Mutations in a minibinder designed against a Vibrio decarboxylase

The target is 2-oxo-4-hydroxy-4-carboxy-5-ureidoimidazoline decarboxylase from Vibrio.

Target sequence: MVFIDLTCDQLQTVCSSAHWQQVMGQKAPFVSREHLIKSATQAFDELSRKDWLEAFAGHPMIGNLESLKKKYAQGAALSEQEQSGTKSASEHELRSLLTLNQDYVERFGFIFIVCATGQSAASMLIELKRRIRRDAQQEFDTATTEQRKISMIRLDNLILETLK

The starting binder has 86 residues: GKSLAEKLIEKLIELAIEMGDEEALEELKEIKENYKNISEEDEARLFAIAFRYINKAKKEGRPNEALIEALKDFYKSRLAKRYSSR

The two are predicted to dock like this:
């Protein structure tokens, strides 16, 4: 009995690595959530460094203040008064994130990957300051872990979409 | 009020009785005894039963919107817990 059958377009929304998508496509259709999650994990375990870099590149590049405002505005999607309040990201915080994101890419060769459900710009700034000082291999491993978390959330969201 | 887990389990028990699904009824009664502390394994068992009943109702041309909503509410709450807990 088919639990879920994911299209090529749906797989692409979960992870931008072509290799990951190909492995998942060969295993579809999935007969349970357990089968889906185990298949996704196995596909990630097969990825080379090049495949991981391709997966990381599928996230939006933060290259300017406007893009950064869009990314963190959703975490502060409040009324106009609350948007100007204590929880709104300051322009100074966003400019700091922009600078550190650029420094991060220069140091490691990939964008900063974090599973940041509901985190503020201030919290992101703290995390970025910590992670930019790590050893390159250690940081790469952390980025792969964060990508796995992001992809699992996306898979669960696709499951929810089938319950229409 | 009743928790999301209780609401889902009770709806599934009603359907299992109506359909004569004794195997599911036994599983549901077992899970109901621990409804305040549902494991990931029990979550998967609930989802499997609900998904089967939802699909059966769709094939019969009578989508069970109440069961669909109960499952979505439960699953969303479990996703929030799963991805936010340490």
């Amino acid at each position: 009995m088919v639990f879920i059958d994911l299209t090529c377009d749906q797989l692409q929304t979960v992870c931008s690595s072509a290799h990951w998508q190909q492995v998942m496509g060969q295993k579809a259709p999935f007969v349970s959530r357990e089968h889906l999650i185990k298949s996704a994990t196995q596909a990630f375990d097969e990825l080379s460094r090049k495949d991981w870099l391709e997966a990381f590149a599928g996230h939006p590049m933060i290259g300017n203040l406007e893009s950064l405002k869009k990314k963190y505005a959703q975490g502060a999607a409040l009324s106009e008064q609350e948007q100007s309040g204590t929880k709104s990201a300051s322009e100074h915080e966003l400019r700091s994130l922009l600078t550190l994101n650029q420094d991060y890419v220069e140091r490691f060769g990939f964008i900063f990957i974090v599973c940041a459900t509901g985190q503020s710009a201030a919290s992101m700034l703290i995390e970025l300051k910590r992670r930019i000082r790590r050893d390159a291999q250690q940081e790469f491993d952390t980025a792969t872990t964060e990508q796995r978390k992001i992809s699992m959330i996306r898979l669960d969201n696709l499951i929810l979409e089938t319950l229409k | 009020g009743k928790s999301l887990a209780e609401k889902l389990i009770e709806k599934l028990i009603e359907l299992a009785i109506e359909m004569g699904d004794e195997e599911a009824l036994e599983e549901l009664k077992e899970i109901k005894e621990n409804y305040k502390n549902i494991s990931e394994e029990d979550e998967a068992r609930l989802f499997a039963i609900a998904f089967r009943y939802i699909n059966k109702a769709k094939k019969e041309g009578r989508p069970n919107e109440a069961l669909i909503e109960a499952l979505k509410d439960f699953y969303k709450s479990r996703l929030a817990k799963r991805y936010s807990s340490r």

The site centres on the target's C-terminal helix, where hydrophobic M152, I153, I159, L160 and L163 flank acidic D156. The target's F3 and R33 lie alongside, and its chain ends at K164. The binder faces this surface with helices 3 and 4. All structures and outcomes here are computed rather than measured, with each mutation judged from a predicted interface. Each step starts from the template, the best design so far, and residues belong to the binder unless marked as the target's.

The first step is I68->A in helix 4, where the isoleucine rests against target L163. My read of the prediction is that there is probably no real difference in affinity. Alanine only grazes target L163, which also loses K72 but gains F51 as a neighbour. A large side chain seems unnecessary at 68, and the template stays as it is.

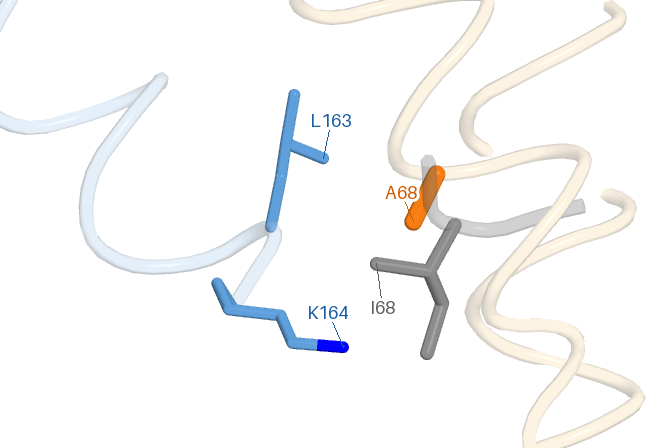
I68->A is shown by target L163 and K164, with the old side chain gray, the new one orange and target residues blue. Dashes in these pictures mark polar contacts in a single prediction; only those that persist from model to model count as bonds in the text.

Next, I68->T is paired with K76->Q, replacing helix 4 residues that touch target L163 and L160 respectively. In this variant, the predicted interaction with the target is about preserved. Both new side chains keep those partners, and F51 again reaches target L163. Neutral polar residues appear tolerable here, but neither is carried forward.

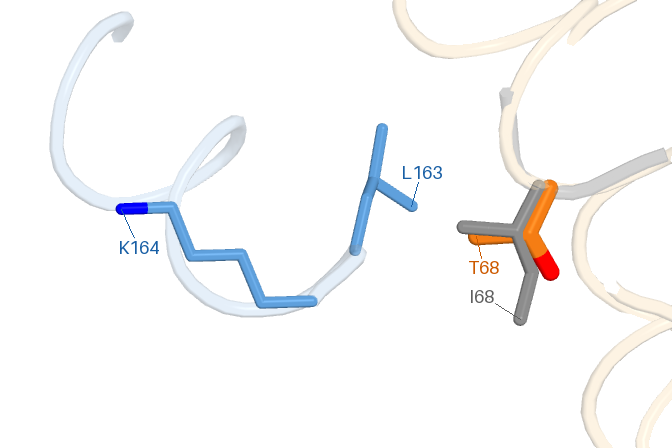
I68->T is shown with target L163 and K164.

L79->M changes a helix 4 leucine that lies against target D156 and L160. Predicted binding after this mutation is much stronger, and the variant becomes the template. Methionine touches the same two residues, while F51 picks up target L163 and I68 picks up target K164. The contacts alone do little to explain so large a gain, though a flexible, unbranched chain may settle against the target helix better than leucine does.

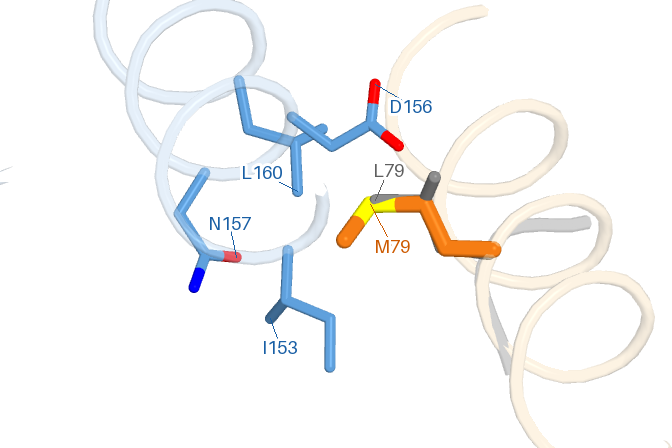
L79->M is shown with target I153, D156, N157 and L160.

L71->F and Y83->D come together in helix 4. L71 touches target L163, while Y83 lies across target M152, I153 and D156, hydrogen bonding to the methionine's backbone and to the aspartate. Under these mutations, modelled binding is far worse, and both are dropped. F71 still meets target L163, but D83 has no stable contact, the binder shifts, and F47 loses its hydrophobic partners. Trading the tyrosine for a negative charge near target D156 is the likelier cause, although the pair is not separated.

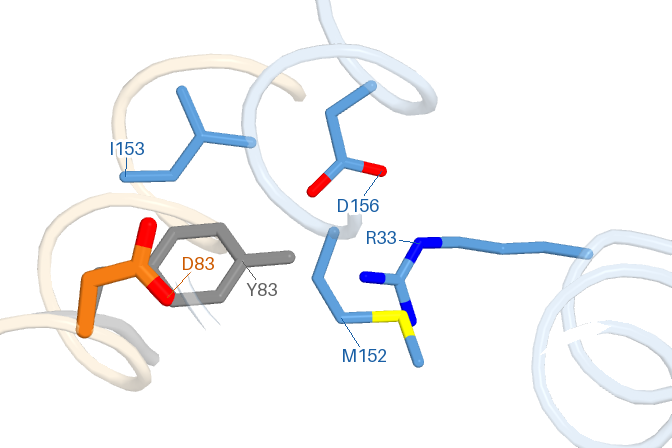
Y83->D is shown with target R33, M152, I153 and D156.

The next step combines I68->E and K72->Y in helix 4 with R86->H at the binder's tail. I68 touches target L163 and K164, K72 touches target L163 and hydrogen bonds to its backbone, and R86 sits near the like charge of target K149. The result is predicted to be a looser binder than the template and is set aside. Y72 spreads over target L160, L163 and K164 without the hydrogen bond, E68 disengages, and H86 only brushes target K149. K58 also loses its bond to the backbone of target K164. A poorer hold on the end of the target chain may outweigh any relief of charge repulsion.

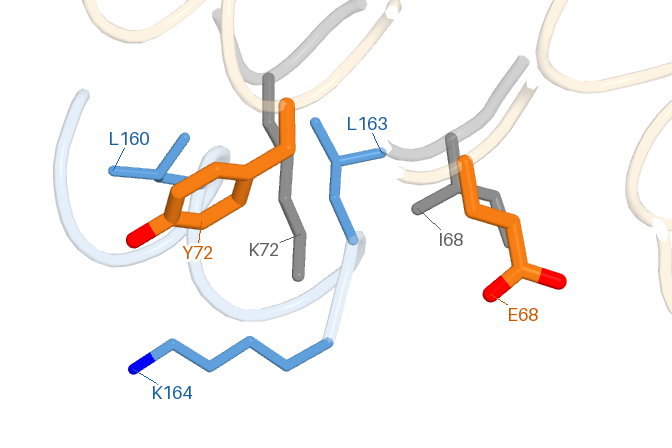
K72->Y and I68->E are shown with target L160, L163 and K164.

K58->L and K76->H replace the helix 3 lysine that bonds to the backbone of target K164 and the helix 4 lysine that leans on target L160. I read this prediction as a probable loss in affinity, so the template stands. The binder adopts a different pose, with L58 against target F3 and H76 out of steady contact. Leucine cannot supply the lysine's hydrogen bond, which may help position the binder, but either mutation could be responsible.

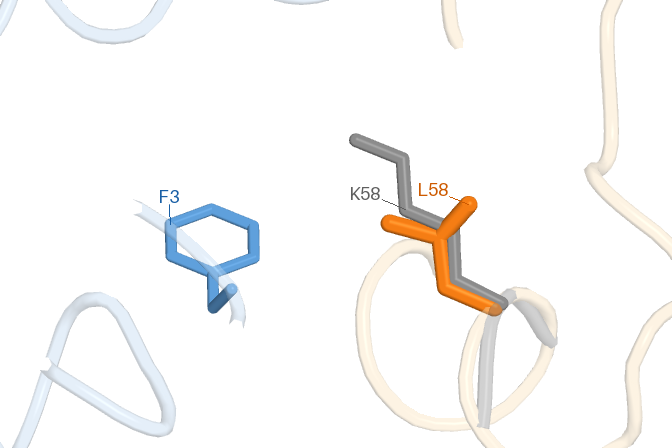
K58->L is shown with target F3, with the old binder laid onto the new pose.

K36->R alters a loop residue that has no lasting contact with the target. In the K36->R variant, the computed interaction is essentially preserved. Arginine keeps the charge and likewise stays off the target, which probably explains the result. The template keeps K36.

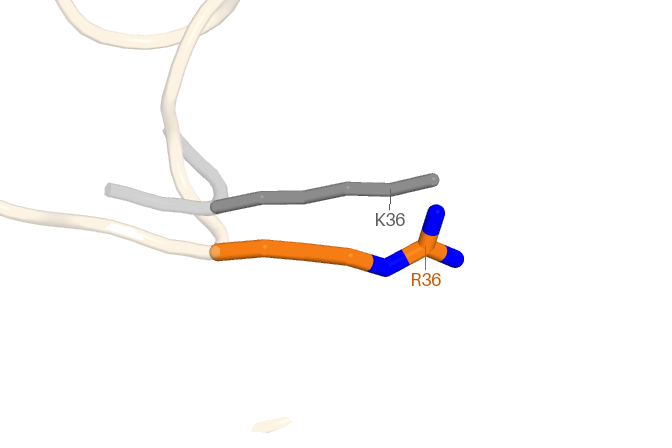
K36->R is shown, with no target residue near enough to draw.

I38->V shortens another loop residue that lies clear of the target. Binding after I38->V is expected to be about the same. Valine makes no stable contact either, so the interface presumably does not feel the missing carbon. The mutation is not kept.

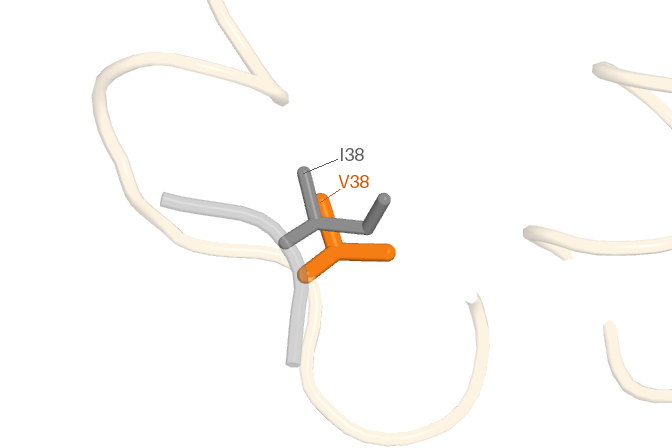
I38->V is shown, with no target residue within drawing range.

A48->D puts an acid in helix 3, where the alanine has no regular target partner. Under A48->D, predicted binding is far worse, and the template is unchanged. The aspartate finds no steady partner, and I68 loses touch with target K164. These small changes do not explain the size of the loss.

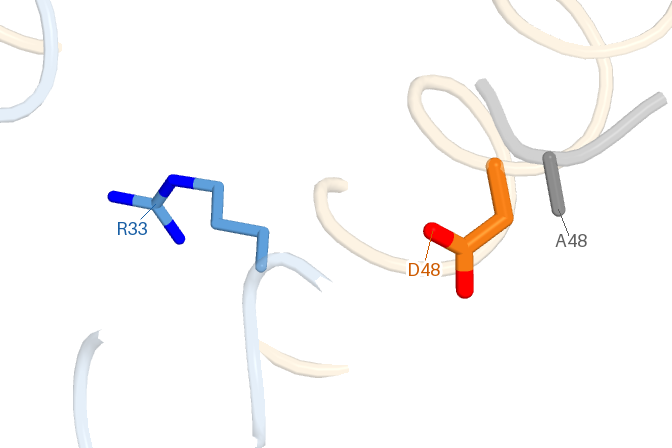
A48->D is shown with target R33.

A44->M in helix 3 is tried with R82->N in helix 4. A44 grazes target E34, and R82 forms a salt bridge with target D156 while lying near the positive target R33. This pair yields a much looser binder than the template in the prediction, and it is discarded. The binder sits differently, with M44 just reaching target R33 and M152 and N82 holding nothing. The missing salt bridge is a plausible cause, though added bulk at 44 could contribute.

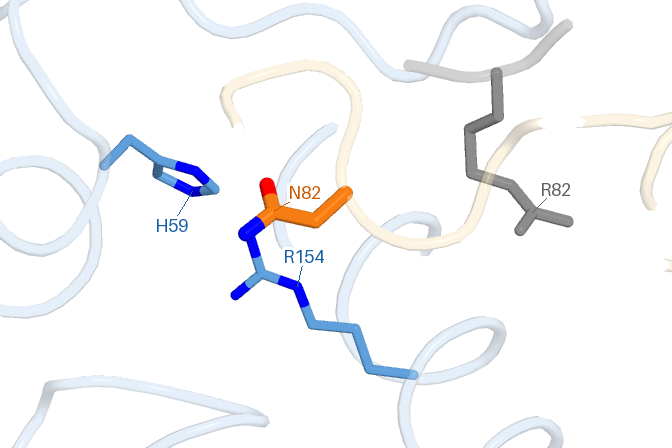
R82->N is shown with target H59 and R154, with the old binder laid onto the new pose.

L71->R replaces a helix 4 leucine that sits against target L163. My reading of the model is a probable loss in affinity, so L71 stays. Arginine still touches target L163, but F51 loses that residue and K72 loses the bond to its backbone. F47 also leaves target I159. New contacts from F51 to target M1 and from Y75 to target L163 do not compensate, suggesting that a charge unsettles this hydrophobic cluster.

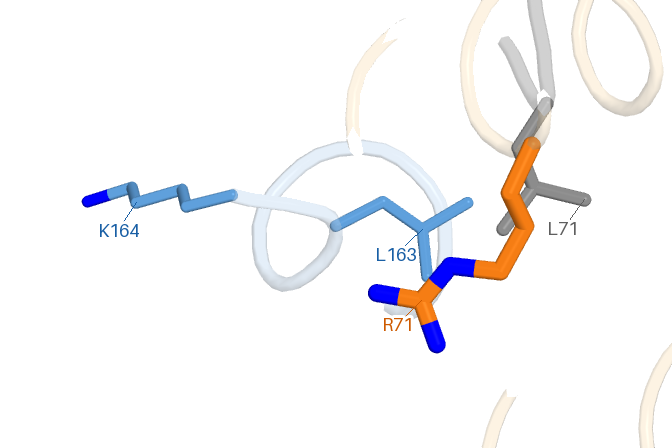
L71->R is shown with target L163 and K164.

K72->R and K76->E change two helix 4 lysines, the first touching target L163 and bonding to its backbone, the second touching target L160. In this variant the modelled interaction is strengthened, and both mutations join M79 in the template. The new residues keep the old contacts, while helix 3 adjusts. F47 moves from target F3, I159 and L163 to target R33, F51 gains target I159, and K58 bonds to the backbone of target T162. The gain may come from this reseating, and neither mutation can be credited alone.

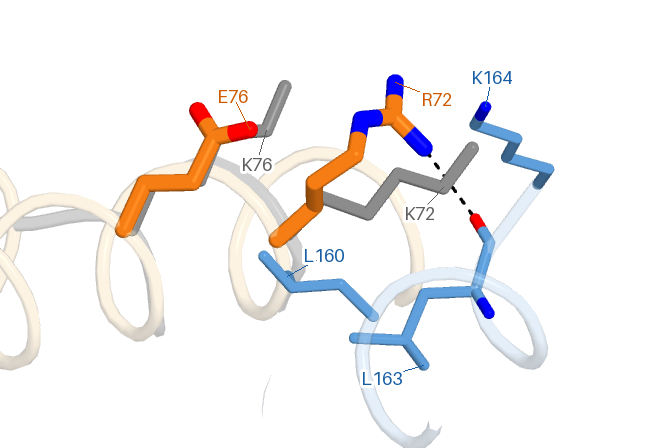
K72->R and K76->E are shown with target L160, L163 and K164.

L71->F, M79->F and R82->I are then made together in helix 4. L71 meets target L163, M79 meets target D156 and L160, and R82 supplies the salt bridge to target D156. Under these mutations, computed binding is far worse, and none is kept. The binder cannot be placed reliably, so there are no new contacts to interpret. Crowding by two rings and removal of the salt bridge are both possible causes.

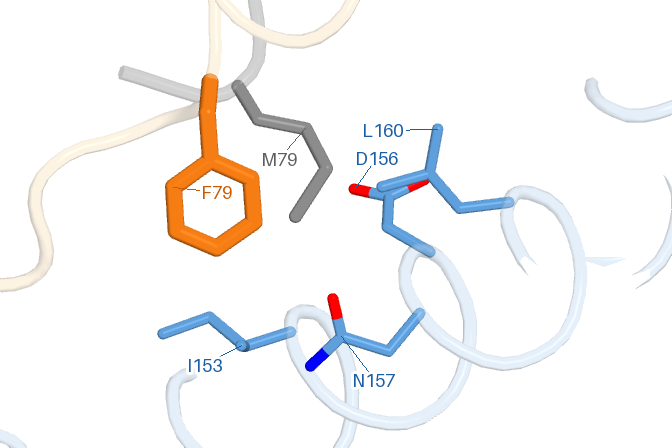
M79->F is shown with target I153, D156, N157 and L160, with the variant laid onto the earlier design's pose.

Another step joins E40->L in helix 3 with A70->R and Y75->F in helix 4. E40 and A70 have no stable target contacts, whereas Y75 lies against target R33, D156, I159 and L160 and hydrogen bonds to the first two. The resulting design is predicted to bind far more loosely than the template and is dropped. F75 keeps all four neighbours but neither hydrogen bond, and L40 and R70 stay off the target. The pose shifts, taking F47 off target R33 and F51 off target I159 and L163. The lost hydroxyl is the natural suspect, though it is not tested alone.

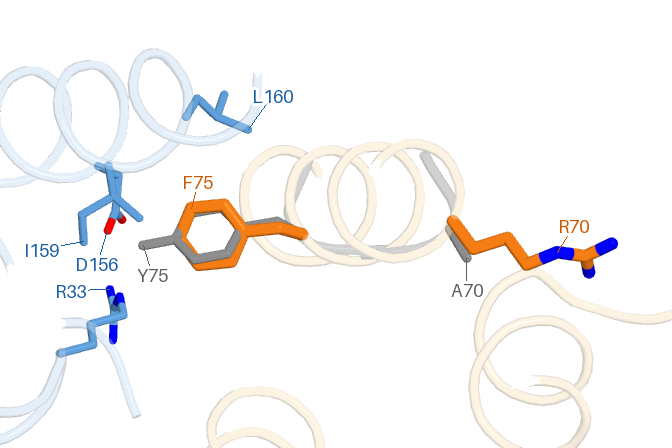
Y75->F and A70->R are shown with target R33, D156, I159 and L160.

F51->L replaces the helix 3 ring that spans target F3, I159 and L163. I take the prediction to mean a probable large loss in affinity, so F51 remains. Leucine only skims target F3. F47 leaves target R33 to cover the vacated patch, and K58 loses its bond to target T162. Leucine is hydrophobic too, but it apparently lacks the reach and breadth this patch needs.

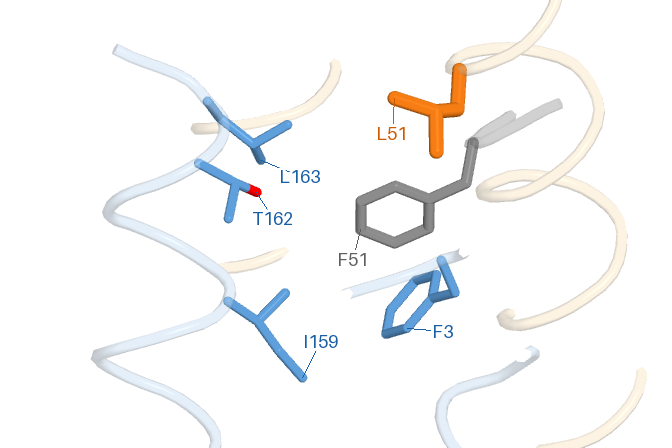
F51->L is shown with target F3, I159, T162 and L163.

R82->K swaps one positive residue for another at the helix 4 salt bridge to target D156. Binding after R82->K is predicted to be much weaker, and the arginine is retained. Lysine loses the bridge yet stays near the like charge of target R33. R86 gains a bond to the backbone of target C115, while K58 loses its bond to target T162. Charge alone seems insufficient, and arginine's longer, forked end is probably what reaches the aspartate.

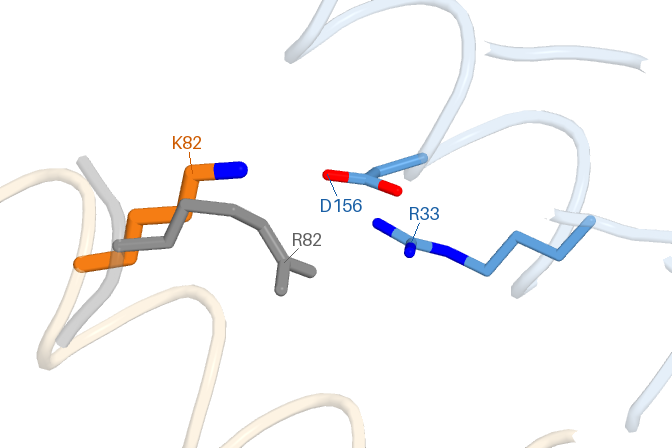
R82->K is shown with target R33 and D156.

A48->D in helix 3 is now combined with N64->D in a loop and E76->L in helix 4. Of the old residues, only E76 steadily touches the target, at its L160. Under these mutations, predicted binding is better, and all three enter the template. L76 lies on target L160, D48 grazes target S32, and D64 has no stable contact. Pairing leucine with leucine is a reasonable explanation, but no variant isolates it. A48->D was strongly unfavourable alone on an earlier template, so either its effect depends on context or the other mutations outweigh it.

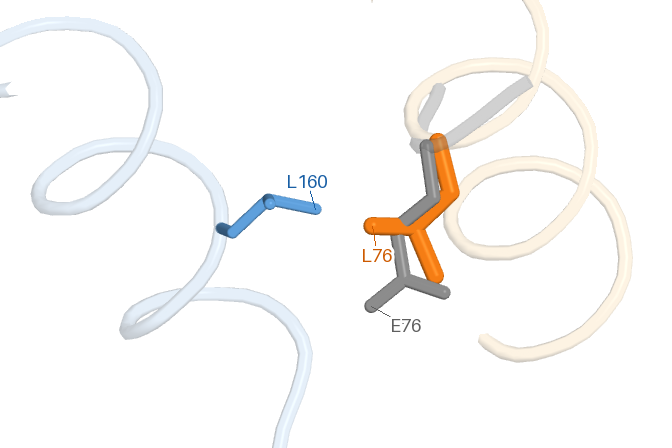
E76->L is shown with target L160.

This last template is the best design overall, with a confidently modelled interface and far better predicted binding than the start. It differs from the start by A48->D, N64->D, K72->R, K76->L and L79->M.

Final sequence: GKSLAEKLIEKLIELAIEMGDEEALEELKEIKENYKNISEEDEARLFDIAFRYINKAKKEGRPDEALIEALRDFYLSRMAKRYSSR

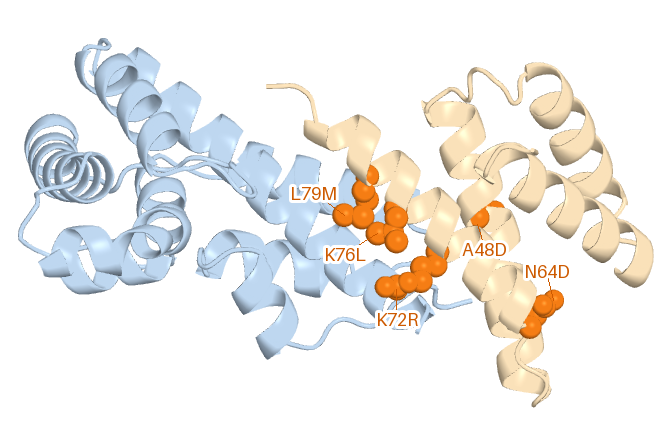
The final complex is shown with the target pale blue, the binder pale orange and the side chains that differ from the start as orange spheres.

The predictions favour a binder that surrounds target D156 with polar partners and covers the hydrophobic surface beside it. That means an arginine salt bridge from 82 and hydrogen-bonding tyrosines at 75 and 83, although the tyrosines were changed only alongside other residues. For the hydrophobic surface they favour phenylalanine at 51 across target F3, I159 and L163, leucine at 71 on target L163, and methionine at 79, perhaps with leucine at 76, on target L160. Long hydrogen-bond donors at 58 and 72 appear to hold the backbone near the target's C-terminus. Position 68 tolerates small neutral residues, and loop positions 36 and 38 accept conservative changes. The predictions argue against shrinking 51, putting a positive charge at 71, giving up either tyrosine's hydrogen bonds, or replacing R82, even with lysine.